How does a small protein grip a surface that is both charged and greasy? The target here was a bacterial polymerase beta nucleotidyltransferase domain-containing protein, and its largely helical site set carboxylates and arginines beside exposed hydrocarbon. A partner had to cover the nonpolar atoms without stranding the charges away from water.

The target sequence was: MDSLVAGYLDQAMPGLLAVYRFGSLGTSGERKESDIDLAFLPEAPVSNVTRWNLAQELASTLGMDVDLVDLRQATTVMRMQVVAHGTRIFSADDVRIDTFEDMVFSAYARLNEERREILNDIHSRGCVYGG

The starting minibinder, 94 residues long, was: SYDLQKGLTLRIKRFLQRELKNGKPTKDNLEQIIRAVERFIKITDNPFIKKDLKKIRKILEKMAKDPSDPKNIEYLKKLLKIIAKVEHEFYHNN

Folding the sequences together gives this model.
């Protein structure tokens, strides 16, 4: 299954850098869990229409519900979920993927620091920071 | 940069925690994390952090030569102590 998915996406998207398979960890999405959760890292952002068409084509081929996440457009939390807990099933360039993953971990570390500062301020003063 | 060093610290710590829990490091995963340690060594200006990162790299390289060695569990525990020291020094001495 992983090889079929990776091969299909690689053939359909010139410049595909990576594909991950990941599990839903509760409320990562908007509604019911899909049967397969996939994430991809393209060279440049892919339109929502293109992504939706690819997900429908995969769902038809596999006979399963497919959620397909574009890591160029995903939130920091979603990127972290995929990178830290998912399985890399395709890599076009390990060095570029390592660099992307470093940046995901860096962004996540900063997000956690900001959340800790906000929580500490709420505890001591009852203030809430944006951002 | 400073943000990149924070990210690399978290990446190394999360890797070690996951491998200790799973107990089955692979050569590929060990080589991947060795490269992350090498990137950290290259960008840090702190000689004490750099020294600790070189210790981490050496132990990871030993583990990569025999990923199924039962001693690797004790190495993972030792590595977690070293990365915690790096994390503490990075966040509290800069």

Every structure and outcome here was a model's prediction, untested by experiment. Each mutant was compared with the parent sequence, meaning the best design up to that point.

With D3M and R14F, the binder was predicted to perform far better than the start. Its position 3 traded a salt bridge to target R110 and a backbone hydrogen bond with S106 for packing against R110 and E113. F14 covered target M80 and F105, as the arginine had, and added A84, plausibly suiting that nonpolar patch better. Both mutations entered the parent sequence.

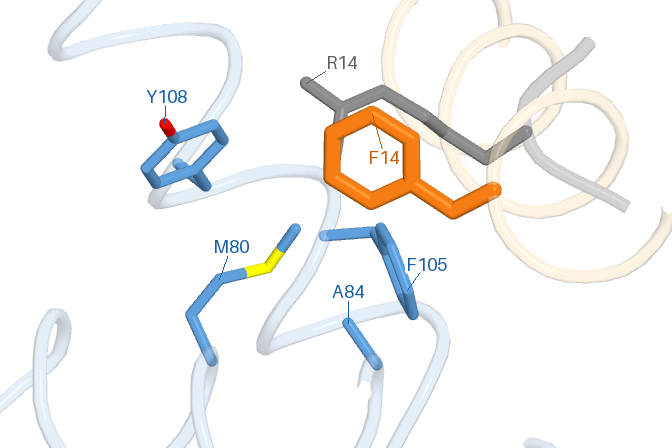
R14F is shown near target M80, A84 and F105, with the old side chain gray, the new one orange and target residues blue. Each close-up shows one of several predicted models, with close polar atoms joined by dashes; the description keeps to bonds found in a majority of the models.

Following L4D and R39P, modelled binding was much weaker. Binder D4 gained a hydrogen bond to target S106, but proline gave up the salt bridges to target D98 and D102, and may also have distorted the second helix.

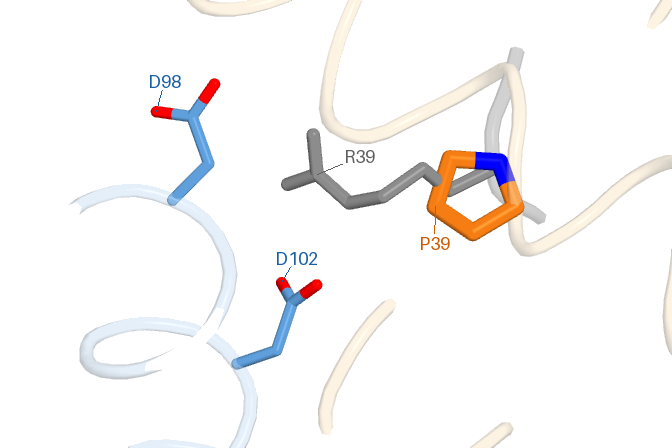
R39P is shown with target D98 and D102.

Once R18A and R35E were made, the predicted interaction was severely undermined, and the binder could not be placed reliably. Its R18 had hydrogen-bonded to the backbone of target G86, and its R35 had paired with target D98, which would presumably repel a glutamate.

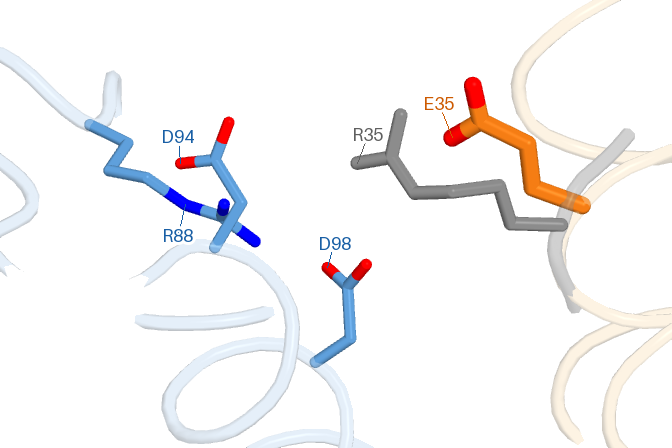
R35E appears beside target R88, D94 and D98.

For F15Y with R35Y, the computed verdict was a large loss. Binder position 15 exchanged packing on target F105 for a hydrogen bond to E101, while Y35 lay against target D98 without the former salt bridge. The new contacts apparently did not repay the old.

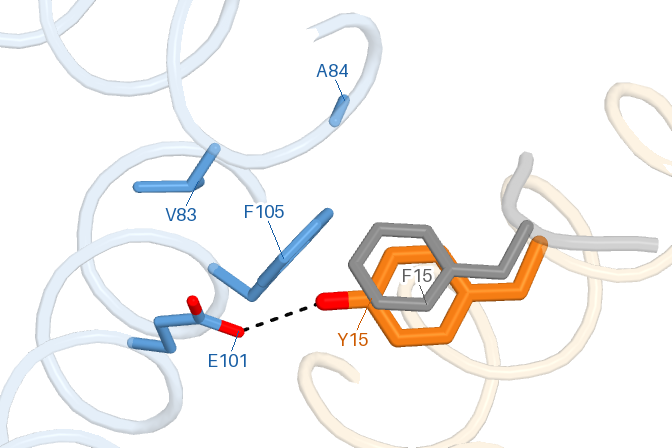
F15Y is drawn with target V83, A84, E101 and F105.

For the mutant carrying F14E and R35F, predicted association was strongly disfavored. The binder shifted, its E14 meeting target Y108 instead of the M80, A84 and F105 patch, and its F35 finding no lasting partner. Charge and hydrocarbon had probably each been put where the other fitted better.

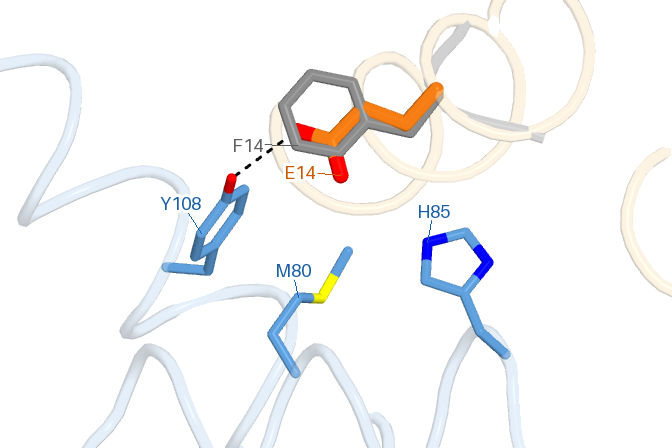
F14E is shown near target M80, H85 and Y108, with the old binder laid onto the new pose.

Expected affinity after L4N and G7I stood far below that of the parent sequence. Binder position 4 lost its faint contacts. Where glycine had only grazed the target, I7 pressed on its D102, F105 and S106, and binder R11 lost its bridge to target D98. The added bulk may have disturbed a close fit between helices.

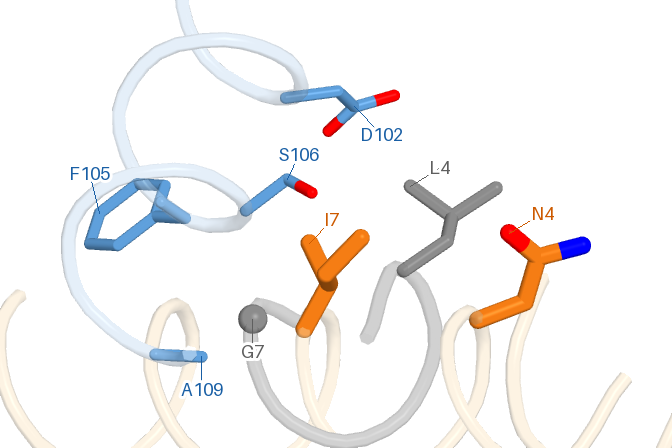
G7I and L4N appear with target D102, F105, S106 and A109.

The R18P and R39L mutant performed far worse in the prediction, with no dependable placement. Neither side chain could reproduce the arginines' bonds to target G86, D98 and D102, and proline likely strained the binder's first helix.

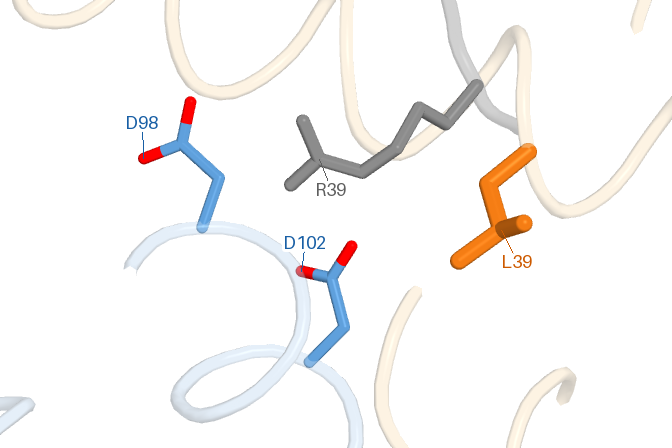
R39L is drawn beside target D98 and D102.

Following R11Y and R35Y, the binder was expected to bind more weakly. Its R11 had bridged to target D98, E101 and D102; in a shifted pose, Y11 rested on target A84 and F105. Y35 reached target D98 through a hydrogen bond in place of a salt bridge. Either mutation could have been responsible.

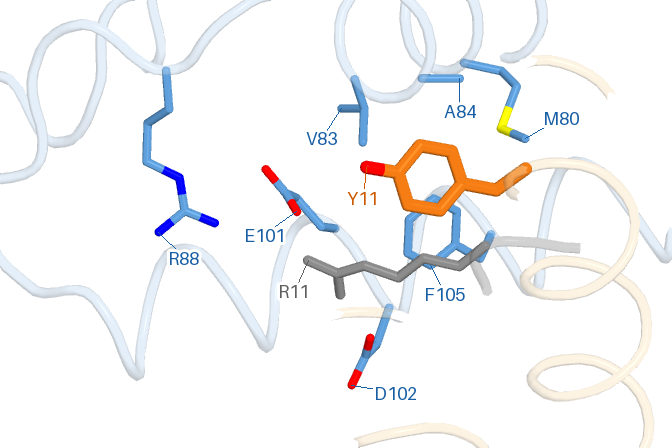
R11Y is shown among target A84, R88, E101, D102 and F105.

With F14K and Y91W in place, the modelled interaction was greatly weakened, leaving no trustworthy pose. Lysine would have brought charge to the target's nonpolar patch, while tryptophan removed a tyrosine in the binder's fourth helix that had packed against and hydrogen-bonded to target R116.

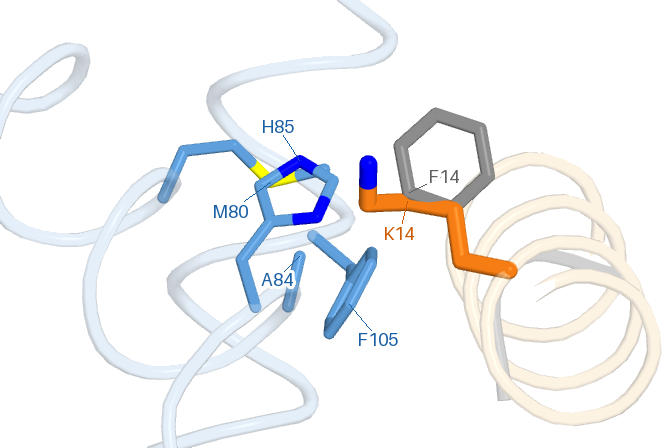
F14K is laid onto the earlier pose, near target M80, A84, H85 and F105.

The predicted verdict on L4Y with K6A was a gain. Leucine had hardly reached target D102, whereas Y4 both packed against it and hydrogen-bonded to it. A6 surrendered a salt bridge to target E113 but also removed a positive charge near target R116, which perhaps offset the cost. This mutant became the parent sequence.

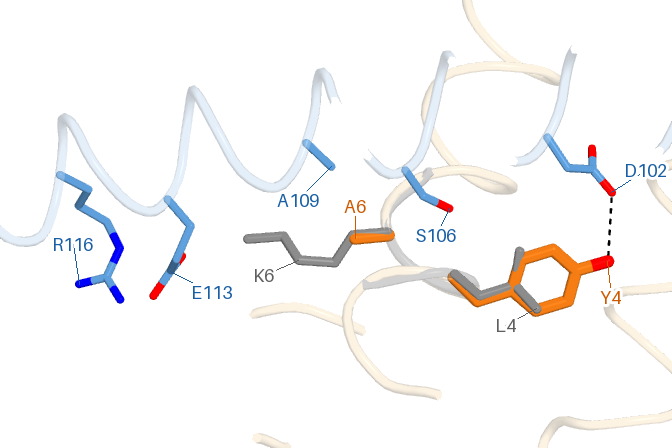
L4Y and K6A appear with target D102, S106, A109, E113 and R116.

For the binder carrying G7N and F15M, computed association was heavily disfavored, and its position was uncertain. Asparagine may have crowded target F105, S106 and A109, which glycine had just brushed, and methionine replaced a ring that had leaned on F105.

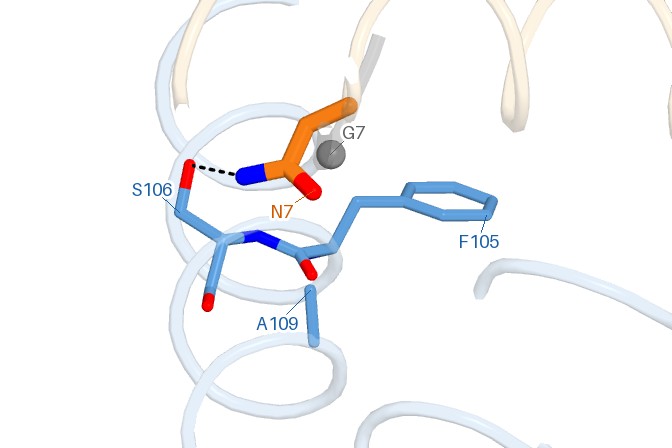
G7N is drawn with target F105, S106 and A109.

Predicted affinity after F15L and R18T fell far below that of the parent sequence. Neither new residue stayed in touch with the target, so position 15's packing on target F105 and position 18's bond to target G86 were gone. The shorter side chains seemed to lack the reach.

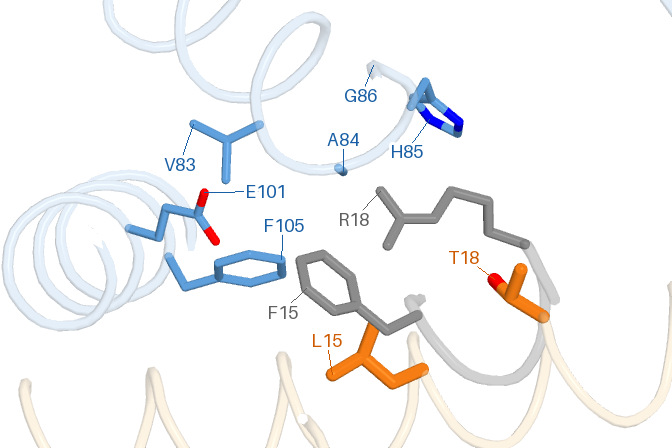
F15L and R18T are shown near target A84, H85, G86 and F105.

The R11V and F14P mutant was predicted to perform far worse, and no credible complex emerged. It removed the arginine facing the target's acids and the ring covering target M80 and F105. A proline within the binder's main contact helix was a likely liability.

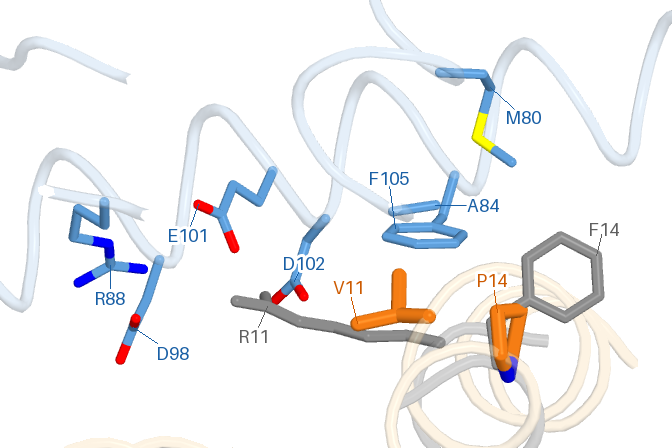
R11V and F14P are laid onto the earlier pose, beside target M80, D98, E101, D102 and F105.

Following L10K and R39M, computed binding was much weaker, with the pose unresolved. Binder L10 had sat against target A109, a poor partner for a charge, and methionine could not replace R39's salt bridges to target D98 and D102. Both changes may have hurt.

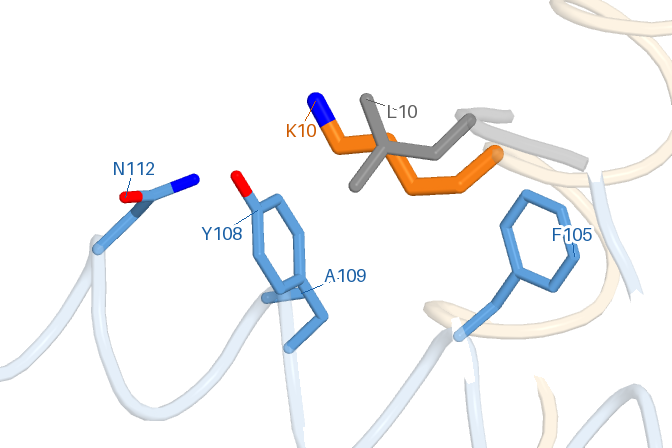
L10K appears with target F105, Y108, A109 and N112.

Once M3I and R11A were made, the predicted interaction was strengthened. Binder I3 kept the packing on target R110 and added S106. A11 still touched target F105 but abandoned the salt bridges to D98, E101 and D102. Meanwhile, binder Q32 hydrogen-bonded to target E101, and binder F14 gained target A84 and H85. Perhaps the arginine's bridges had been offset by the cost of shedding water and by its nearness to target R88. Both mutations were carried forward.

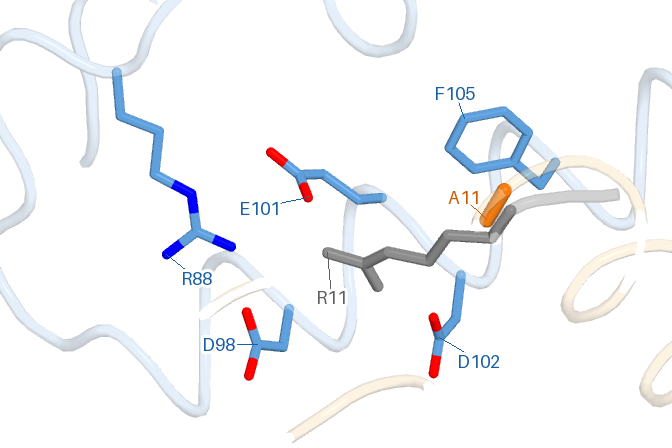
R11A is shown among target R88, D98, E101, D102 and F105.

For F14Y with R35F, the modelled verdict was a large loss, without a reliable structure. Tyrosine added a hydroxyl where the binder had met target M80, A84 and H85, and F35 could not form the salt bridge to target D98. That missing bridge would fit the earlier results at position 35.

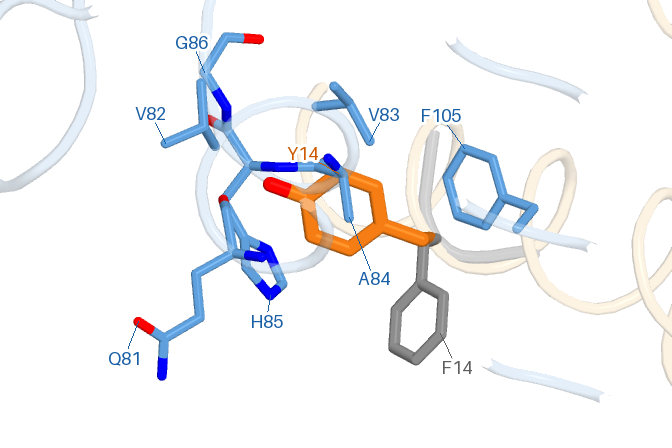
F14Y is laid onto the earlier pose, near target V83, A84, H85 and F105.

For the mutant carrying G7L and N29E, expected association was sharply disfavored, and no pose was convincing. Binder N29 had only skimmed target T87, so lost contacts explained little. Leucine at position 7 suggested crowding again.

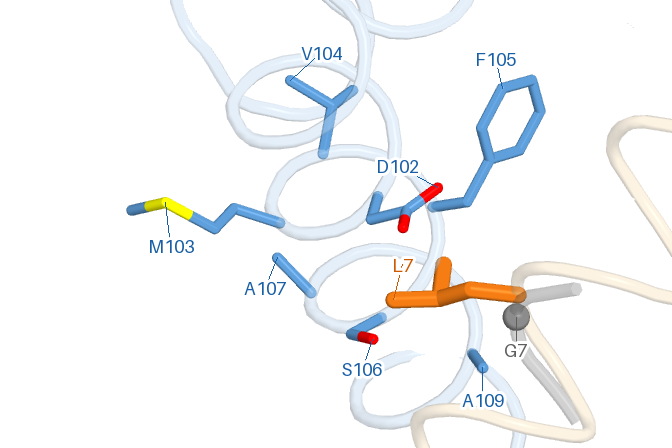
G7L is laid onto the earlier pose, beside target D102, F105, S106 and A109.

Computed affinity after A11L and F15E stood far below that of the parent sequence, with the binding geometry in doubt. Both original residues had rested on target F105. Leucine may have fitted awkwardly, and glutamate offered a charge to a nonpolar ring.

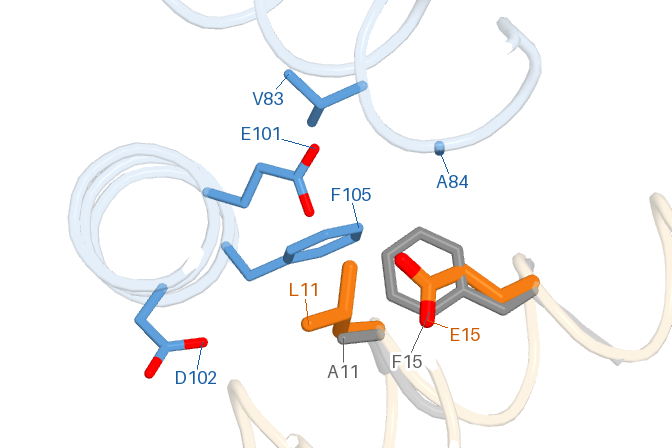
A11L and F15E are laid onto the earlier pose, near target A84, E101, D102 and F105.

The I3Y and R18L mutant was modelled to perform far worse. Binder Y3 spread over target A109, R110 and E113 but left S106. L18 merely grazed target A84, losing the packing on H85 and the hydrogen bond to G86, a plausible source of the decline.

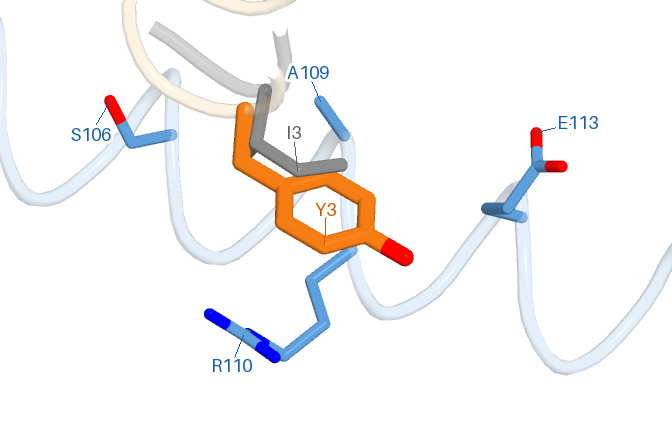
I3Y is drawn with target S106, A109, R110 and E113.

The best design overall therefore carried D3I, L4Y, K6A, R11A and R14F. It ranked far above the start, with a confidently predicted interface.

Its sequence was: SYIYQAGLTLAIKFFLQRELKNGKPTKDNLEQIIRAVERFIKITDNPFIKKDLKKIRKILEKMAKDPSDPKNIEYLKKLLKIIAKVEHEFYHNN

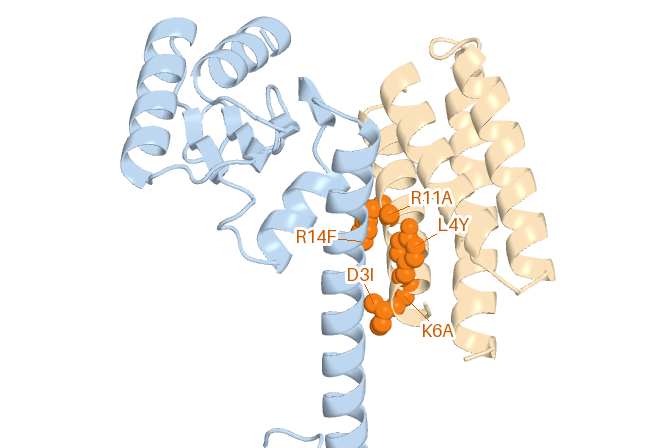
The final complex shows the target in pale blue and the binder in pale orange, with side chains that differ from the start as orange spheres.

So what did this target want? Because mutations came in pairs, each preference remained an inference. Along the binder's first helix, the predictions favored a mostly nonpolar face: I3 against target S106 and R110, L10 against target A109, a small A11 and aromatic F15 against target F105, and F14 over target M80, A84 and H85. They also favored glycine at position 7 and a tyrosine at position 4 bonding to target D102.

Around that face, they favored long polar side chains, with binder R18 reaching the backbone of target G86, binder Q32 meeting target E101, and binder R35 and R39 pairing with the target's D98 and D102 region. They disfavored replacing those arginines, adding bulk at position 7, putting proline in the contact helices, or bringing charge to positions 10, 14 and 15.